# Mutations at the interface of a helical minibinder and a gag domain protein

The starting design was a 66-residue, three-helix minibinder that rested its second and third helices against a largely helical site on the retrotransposon gag domain-containing protein of *Escallonia herrerae*.

Target sequence: MPQCDLYDGSGDPGDHVYQFQTNMLLLQVSDAVMCRAFPTTLRKAAHAWFKSLRPRSIHSFAHISDLFQKHFMGSRIRRKNSISLLNVVQERHESLLRYLGRFNAATLEIDNLDESVKYTAFLCGL

Starting binder sequence: SKEEIEKAFEILAEKFKEYLKNGSEEDEKVVTELAKELFKLLEKSGDKEIYRKYAKKIFELLQKLQ

This is the structural model for those sequences.
Amino acid sequence: MPQCDLYDGSGDPGDHVYQFQTNMLLLQVSDAVMCRAFPTTLRKAAHAWFKSLRPRSIHSFAHISDLFQKHFMGSRIRRKNSISLLNVVQERHESLLRYLGRFNAATLEIDNLDESVKYTAFLCGL
Amino acid sequence: SKEEIEKAFEILAEKFKEYLKNGSEEDEKVVTELAKELFKLLEKSGDKEIYRKYAKKIFELLQKLQ
């Protein structure tokens, strides 16, 4: 089975917890083992966050997973998908320059934007 | 047809060049309408390669406003 991906603070923390729990359930490990194993899946900012916790403050996996999700969900910047570009339409009295500016700004919020999708969405908005 | 699409793009590009020089609101509207008409021609063609080529060319042309 593929191991749980390492979490660096930038992805969906709920997905990470779900993937970790699923792997641990298949291994039938105890709550204490889950608490000890969970930090080994963290790197960079997420590992630093774990190190910042008070010693002996974590008594269950439910507790550490809740703290983890609250911390990283609250700071997460959610990237949009390319379908959101279809919401960028030239308004009745909007200049071409302004429309272009709004469209280009919207594209910056999308990871891995396919160039053909970008061109089509642009033309559809005119 | 390919020839019709190519000619339509040349007309758009020439009008866009005039728009860059004069900056008139009338020229801007004409540029926008020419781009829309060319897009309709691309959709009618059913040719994915021509569509991709000219959608990119229109986008890059109009980006020069930035």
């Amino acid at each position: 089975m593929p191991q749980c991906d390492l979490y660096d603070g930038s992805g969906d923390p709920g997905d990470h917890v779900y993937q970790f729990q699923t792997n641990m359930l298949l291994l039938q490990v105890s709550d204490a083992v889950m608490c000890r194993a969970f930090p080994t899946t963290l790197r960079k900012a997420a590992h630093a966050w774990f190190k910042s916790l008070r010693p002996r403050s974590i008594h269950s996996f439910a507790h550490i997973s809740d703290l983890f999700q609250k911390h990283f969900m609250g700071s997460r910047i959610r990237r949009k998908n390319s379908i959101s570009l279809l919401n960028v339409v030239q308004e009745r009295h909007e200049s071409l320059l302004r429309y272009l500016g709004r469209f280009n700004a919207a594209t910056l919020e999308i990871d891995n934007l396919d160039e053909s999708v970008k061109y089509t969405a642009f033309l559809c908005g005119l | 047809s390919k020839e019709e699409i190519e000619k339509a793009f040349e007309i758009l590009a020439e009008k866009f060049k005039e728009y860059l020089k004069n900056g008139s609101e009338e020229d801007e509207k004409v540029v926008t309408e020419l781009a829309k008409e060319l897009f309709k021609l691309l959709e009618k063609s059913g040719d994915k390669e021509i569509y991709r080529k000219y959608a990119k060319k229109i986008f890059e042309l109009l980006q020069k406003l930035q």

All structures and outcomes described here came from computation, not from laboratory measurement.

On binder helix 2, Glu28 lay against target Ser95 and Leu96, Lys36 against target Leu126, and Phe39 against target Leu123 and Cys124. On helix 3, Phe59 sat among target Phe103, Lys118, Tyr119 and Phe122, flanked by hydrophobic contacts from binder Ile58, Leu62 and Leu65. Binder Tyr51 and Gln63 formed hydrogen bonds with target Thr120 and Asn104, respectively.

## 1. Phe39Arg and Arg52Val

Binder Phe39 had rested on target Leu123 and Cys124, while Arg52 only grazed target Ser116. Against the starting design, Phe39Arg with Arg52Val was predicted to give a better binder, and this became the running best.

Arg39 stayed against target Leu123 and hydrogen-bonded to the backbone of Leu123, Cys124 and Leu126. A target helix ends there, and its exposed carbonyls probably suited the positive guanidinium group. Val52 settled onto target Ser116, binder Ala55 met target Tyr119 and Leu123, and binder Tyr51 traded its hydrogen bond for contact with Leu123. Either mutation could have supplied the gain.

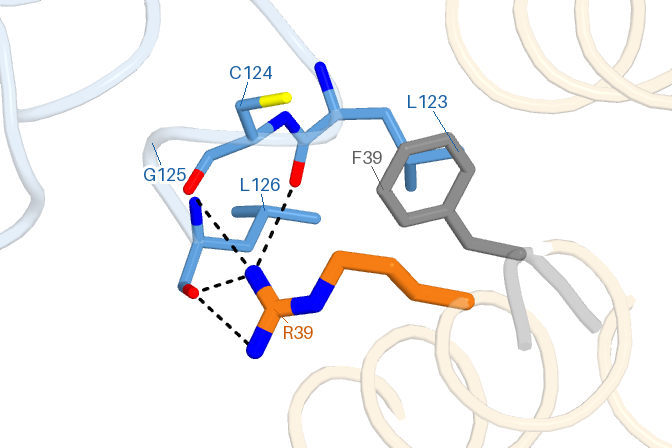
Phe39Arg beside target Leu123 to Leu126, with the old side chain in gray, the new one in orange and target residues in blue. The close-ups each come from a single predicted structure, whose polar contacts are dashed; the text follows the consensus of the predictions, so the two can differ.

## 2. Glu3Tyr, Glu28Asp and Tyr51Phe

Binder Glu3 had no stable target contact, Glu28 bonded to the backbone of target Leu96, and Tyr51 lay on target Thr120 and Leu123. With Glu3Tyr, Glu28Asp and Tyr51Phe, the design was predicted to bind more tightly, and all three were carried forward.

Tyr3 stayed out of the interface. Asp28 bonded to the backbone of both Leu96 and Leu97 at the start of a target helix, where free amide groups can accommodate a carboxylate. Phe51 extended its packing to target Cys124, perhaps fitting better without the hydroxyl. Their separate contributions were unresolved.

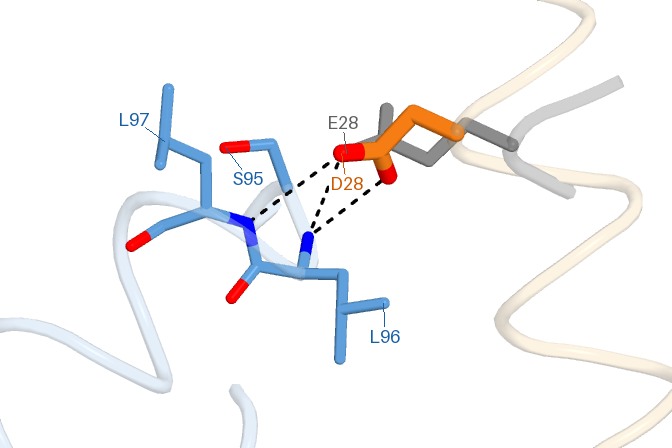
Glu28Asp beside target Ser95, Leu96 and Leu97.

## 3. Arg39Gln and Leu65Ala

Binder Arg39 had bonded to the end of the target helix, and Leu65 touched target Leu97 and Leu100. When Arg39Gln and Leu65Ala were introduced into the running best, predicted binding was weakened, and the pair was dropped.

Gln39 still touched target Leu123 but made none of arginine's backbone bonds, and Ala65 no longer reached target Leu100. The lost hydrogen bonding, the reduced hydrophobic surface or both probably accounted for the decline.

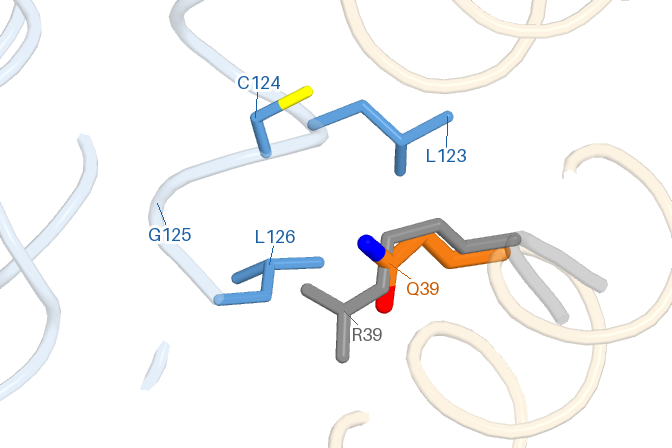
Arg39Gln beside target Leu123 to Leu126.

## 4. Phe51Met and Lys56Asp

Phe51Met replaced the binder ring lying on target Thr120, Leu123 and Cys124, and Lys56Asp reversed a charge beside target Tyr119. Relative to the running best, computed affinity was greatly lowered, and neither was kept.

Met51 found no lasting contact, whereas Asp56 remained on Tyr119. Binder Ile58 left target Leu123, and Arg39 lost its bonds to Leu123 and Cys124. A flexible methionine may have been a poor substitute for a flat ring, although the charge reversal could also have mattered.

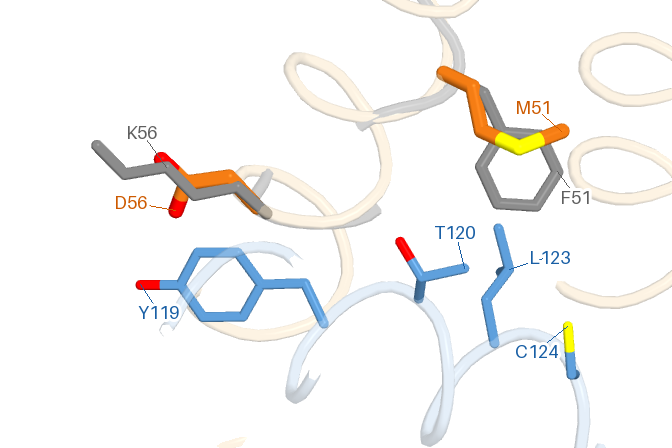
Phe51Met and Lys56Asp with target Tyr119, Thr120, Leu123 and Cys124.

## 5. Arg39Phe and Phe59Tyr

Binder Arg39 had bonded to the target backbone, and Phe59 occupied the pocket around target Phe103 and Phe122. Against the running best, Arg39Phe with Phe59Tyr was predicted to give a poorer binder and was not retained.

Tyr59 kept the pocket contacts and added a hydrogen bond to target Asn104. Phe39 lay on target Leu123 and Cys124 but could not bond to their backbone. This was consistent with a preference for arginine at position 39, though a cost from placing a hydroxyl in the pocket could not be excluded.

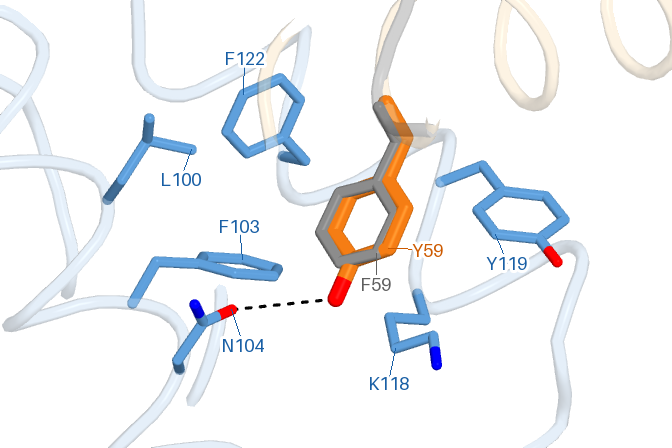
Phe59Tyr among target Phe103, Asn104, Lys118, Tyr119 and Phe122.

## 6. Glu25Lys and Thr32Val

Binder Glu25 had no persistent partner on the target, and Thr32 only brushed target Gln90 and Leu96. With Glu25Lys and Thr32Val, the design was predicted to bind about as tightly, so the running best stood.

Lys25 stayed free, while Val32 made firmer contact with Gln90 and Leu96. Binder Val31 slipped off Leu96, however, and Asp28 lost its bond to target Leu97, suggesting that contacts had merely been redistributed.

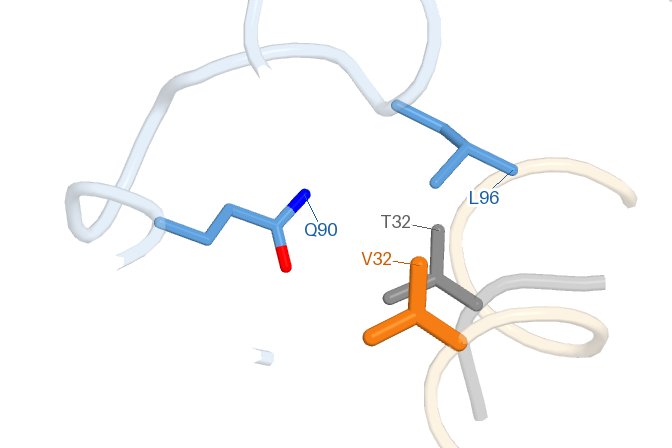
Thr32Val beside target Gln90 and Leu96.

## 7. Ile50Leu, Lys56Arg and Leu62Phe

Binder Ile50 lay outside the interface, Lys56 touched target Tyr119, and Leu62 touched target Leu96 and Phe122. When Ile50Leu, Lys56Arg and Leu62Phe were introduced, modelled binding was left essentially unchanged, and none was adopted.

Leu50 remained outside the interface, and Arg56 and Phe62 kept their predecessors' partners. Each mutation preserved either hydrophobic character or positive charge, which probably explained the tolerance.

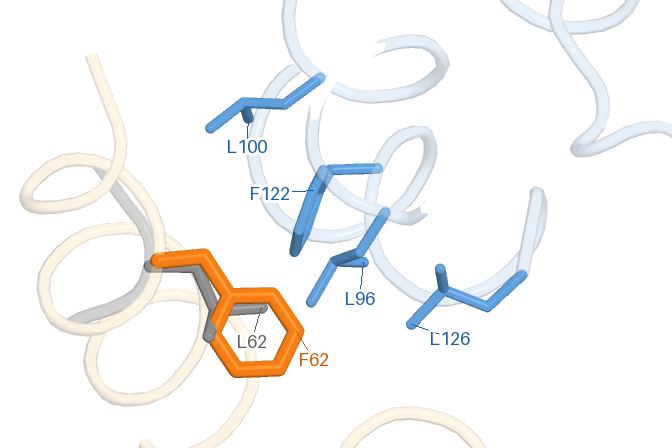
Leu62Phe with target Leu96, Leu100, Phe122 and Leu126.

## 8. Lys56Arg and Leu62Phe

Lys56Arg, beside target Tyr119, and Leu62Phe, against target Leu96 and Phe122, were next made with binder Ile50 intact. Predicted affinity was neither clearly raised nor lowered, and the running best was retained.

Both side chains again met the same target residues. Contact with target Leu100 was gained by binder Gln63 and lost by Leu65. Comparison with trial 7 suggested that Ile50Leu had hidden no benefit from this pair.

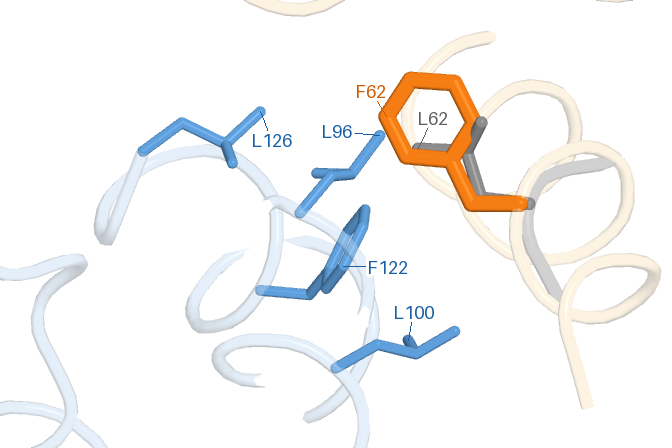
Leu62Phe among target Leu96, Leu100, Phe122 and Leu126.

## 9. Glu49Ala and Ile50Leu

Neither Glu49 nor Ile50, on binder helix 3, had a stable contact with the target. Against the running best, Glu49Ala with Ile50Leu was predicted to give a comparable binder and was not carried forward.

The new residues also stayed clear of the target, and contacts elsewhere were undisturbed. Although next in sequence to binder Phe51, these positions seemed to contribute little to recognition.

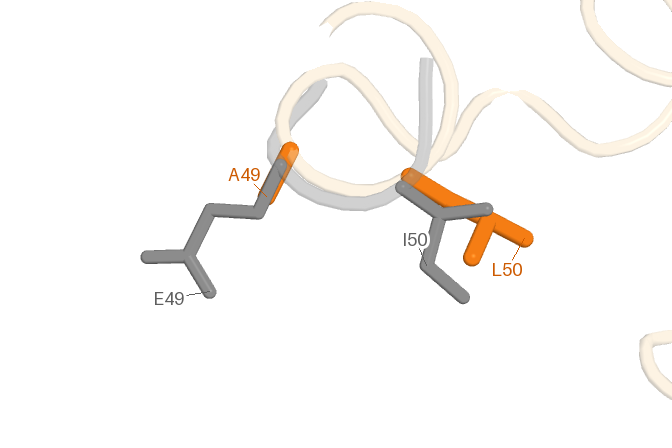
Glu49Ala and Ile50Leu, with no target residue near enough to be drawn.

## 10. Ile11Gln and Leu62Phe

Ile11, on binder helix 1, was outside the interface, while Leu62 met target Leu96 and Phe122. With Ile11Gln and Leu62Phe, the design was expected to bind about as tightly, leaving the running best in place.

Gln11 did not engage the target, and Phe62 kept leucine's partners. The larger ring apparently offered no advantage on this hydrophobic surface.

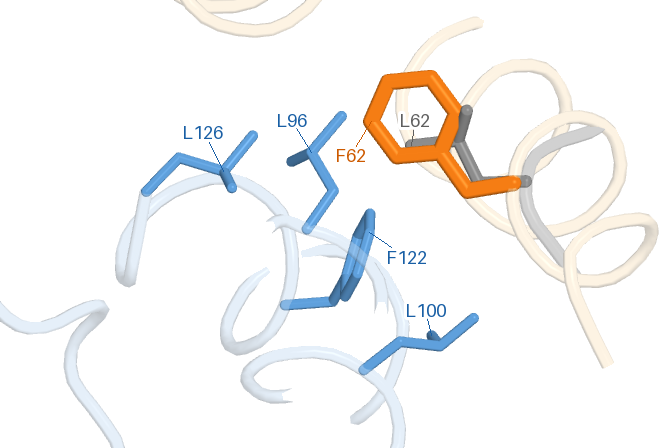
Leu62Phe near target Leu96, Leu100, Phe122 and Leu126.

## 11. Tyr19Trp, Phe51Gln and Lys56Arg

Binder Tyr19 had skimmed target Leu96 and Leu97, Phe51 covered target Thr120, Leu123 and Cys124, and Lys56 touched target Tyr119. When Tyr19Trp, Phe51Gln and Lys56Arg were introduced, predicted binding was severely weakened, and the set was discarded.

Trp19 rested on Leu96 and Arg56 on Tyr119, but Gln51 held no stable contact, and binder Ala55 lost Leu123. Because Lys56Arg had been tolerated earlier, putting a polar amide in place of the Phe51 ring seemed the likelier cause, although Trp19 may have contributed.

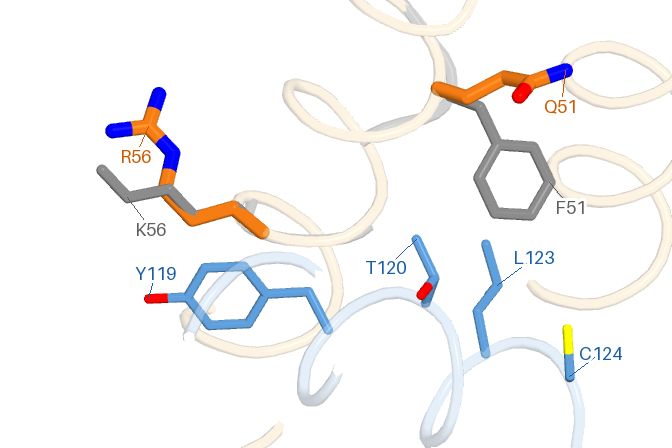
Phe51Gln and Lys56Arg with target Tyr119, Thr120, Leu123 and Cys124.

## 12. Leu62Phe and Lys64Gln

Leu62Phe, at the contact with target Leu96 and Phe122, was paired with Lys64Gln at a binder position lacking a regular partner. Relative to the running best, computed affinity was about level, and neither was kept.

Phe62 occupied the same surface as before, and Gln64 stayed off the target. The positive charge at position 64 therefore appeared dispensable.

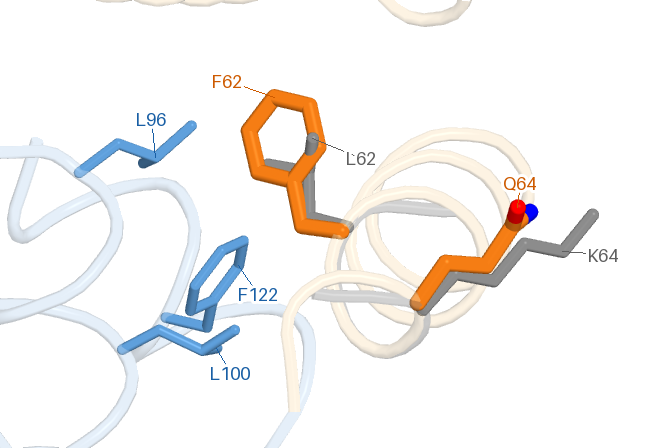
Leu62Phe and Lys64Gln with target Leu96, Leu100 and Phe122.

## 13. Asp28Phe and Phe59Trp

Binder Asp28 had bonded to the backbone of target Leu96 and Leu97, and Phe59 sat in the target's aromatic pocket. Against the running best, Asp28Phe with Phe59Trp was predicted to give a much poorer binder and was rejected.

Phe28 touched Leu96 but lost the backbone bonds and the contact with target Ser95. Trp59 kept its pocket partners, while the hydrogen bond to target Asn104 passed from binder Gln63 to Gln66. Removing the carboxylate from the start of the target helix was a plausible cause, as was crowding by the larger indole.

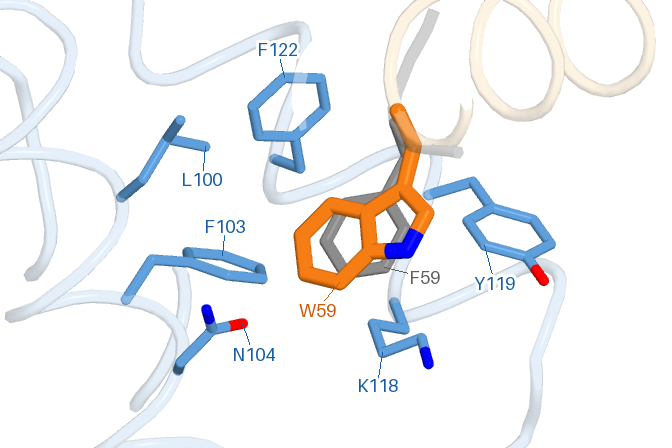
Phe59Trp among target Phe103, Asn104, Lys118, Tyr119 and Phe122.

## 14. Phe59Val and Leu65Gln

Binder Phe59 had contacted target Phe103, Lys118, Tyr119 and Phe122, and Leu65 lay on target Leu97 and Leu100. With Phe59Val and Leu65Gln, the design was predicted to bind far less tightly, and the running best stood.

Val59 fell short of Phe103 and Lys118, Gln65 lost Leu100, and binder Gln63 no longer bonded to target Asn104. An underfilled pocket and a polar group facing leucines may both have been costly.

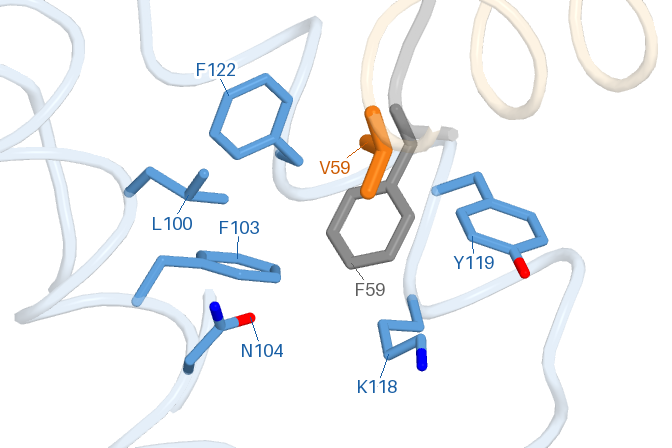
Phe59Val among target Phe103, Lys118, Tyr119 and Phe122.

## 15. Thr32Leu and Glu60Gln

Binder Thr32 had made glancing contact with target Gln90 and Leu96, as had Glu60 with target Tyr119. When Thr32Leu and Glu60Gln were introduced, predicted binding was left essentially unchanged, and neither was adopted.

Leu32 settled against Gln90 and Leu96, binder Lys36 gained a hydrogen bond to Gln90, and Gln60 remained marginal. Binder Arg39 lost its bonds to target Leu123 and Cys124 but kept that to Leu126. Either the gains offset the losses, or arginine did not need its full set of bonds.

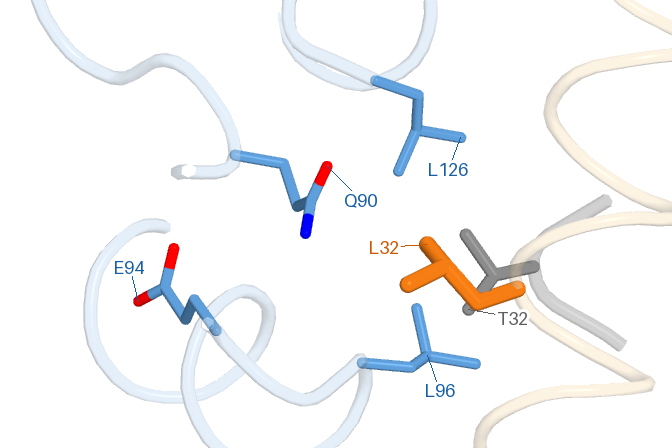
Thr32Leu with target Gln90, Glu94, Leu96 and Leu126.

## 16. Lys36Met and Phe51Asn

Lys36Met altered the binder residue resting on target Leu126, and Phe51Asn replaced the ring on target Thr120, Leu123 and Cys124. Relative to the running best, predicted affinity was lowered, and the pair was dropped.

Met36 maintained contact with Leu126, but Asn51 disengaged from the target, and binder Ala55 lost Leu123. As with methionine and glutamine at position 51, the vacated patch was the likely explanation, though none of these mutations was tested alone.

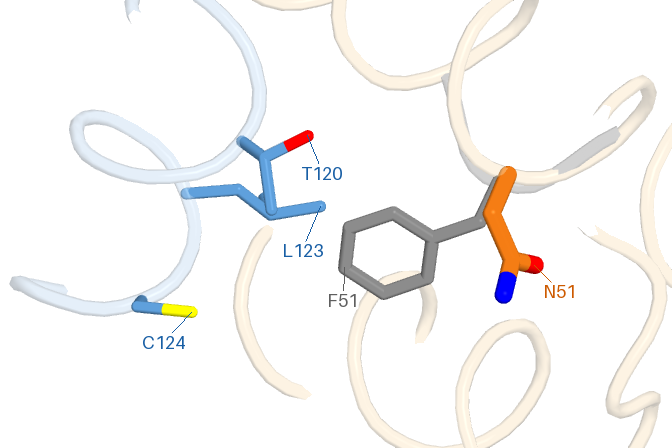
Phe51Asn beside target Thr120, Leu123 and Cys124.

## 17. Thr32Val, Glu43Arg and Lys56Arg

Binder Thr32 had grazed target Gln90 and Leu96, Glu43 had no lasting contact, and Lys56 lay on target Tyr119. With Thr32Val, Glu43Arg and Lys56Arg, the design was predicted to bind about as tightly, and none was kept.

Val32 again engaged Gln90 and Leu96, Arg43 just reached target Cys124, and Arg56 stayed on Tyr119. Binder Val31 and Lys36 lost target Leu96 and Leu126, respectively, so small gains and losses may have cancelled.

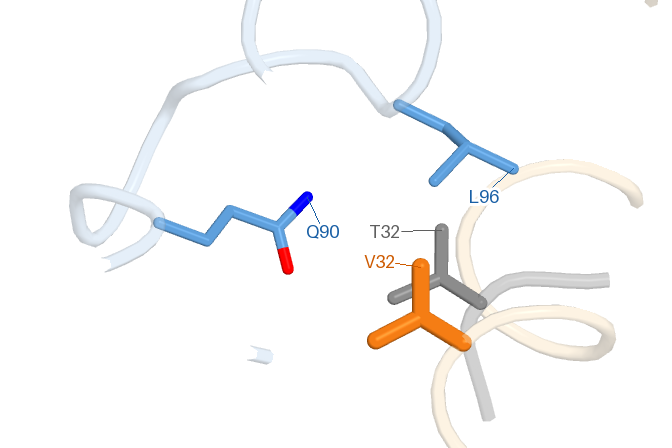
Thr32Val next to target Gln90 and Leu96.

## The best design and what the predictions favored

The best design came from trial 2 and carried Glu3Tyr, Glu28Asp, Phe39Arg, Tyr51Phe and Arg52Val. It was predicted to bind far better than the starting design, with a confidently modelled interface.

Final binder sequence: SKYEIEKAFEILAEKFKEYLKNGSEEDDKVVTELAKELRKLLEKSGDKEIFVKYAKKIFELLQKLQ

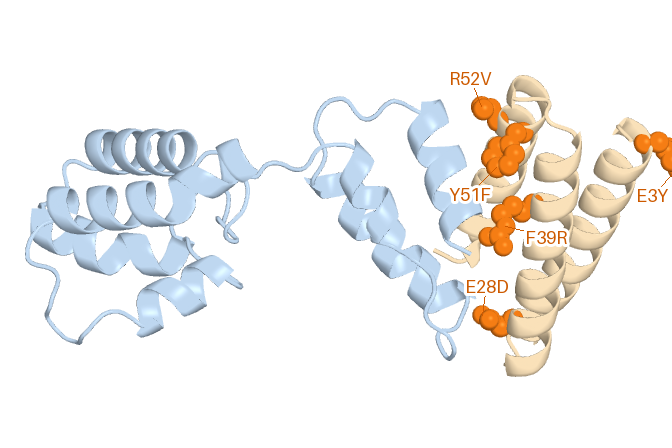
The final complex, with the target in pale blue, the binder in pale orange and side chains that differ from the start as orange spheres.

Because mutations were always made in groups, preferences at single positions remain inferences. The predictions favored two phenylalanines on binder helix 3: Phe51 on target Thr120, Leu123 and Cys124, and Phe59 among target Phe103, Lys118, Tyr119 and Phe122. Binder Val52, Ala55, Ile58 and Leu65 extended this hydrophobic face, with leucine or phenylalanine serving equally at position 62. On helix 2, they favored charged side chains able to hydrogen-bond to exposed target backbone: Asp28 where a target helix begins at Leu96, and Arg39 where another ends near Leu126.

The changes to avoid, judging from designs with weaker predicted binding, were a nonaromatic residue at binder position 51, valine or a larger ring at 59, glutamine or phenylalanine at 39, phenylalanine at 28, and a small or polar residue at 65. Added hydrophobic contact at 32, arginine at 56 and changes outside the interface were generally tolerated but showed no evident predicted benefit.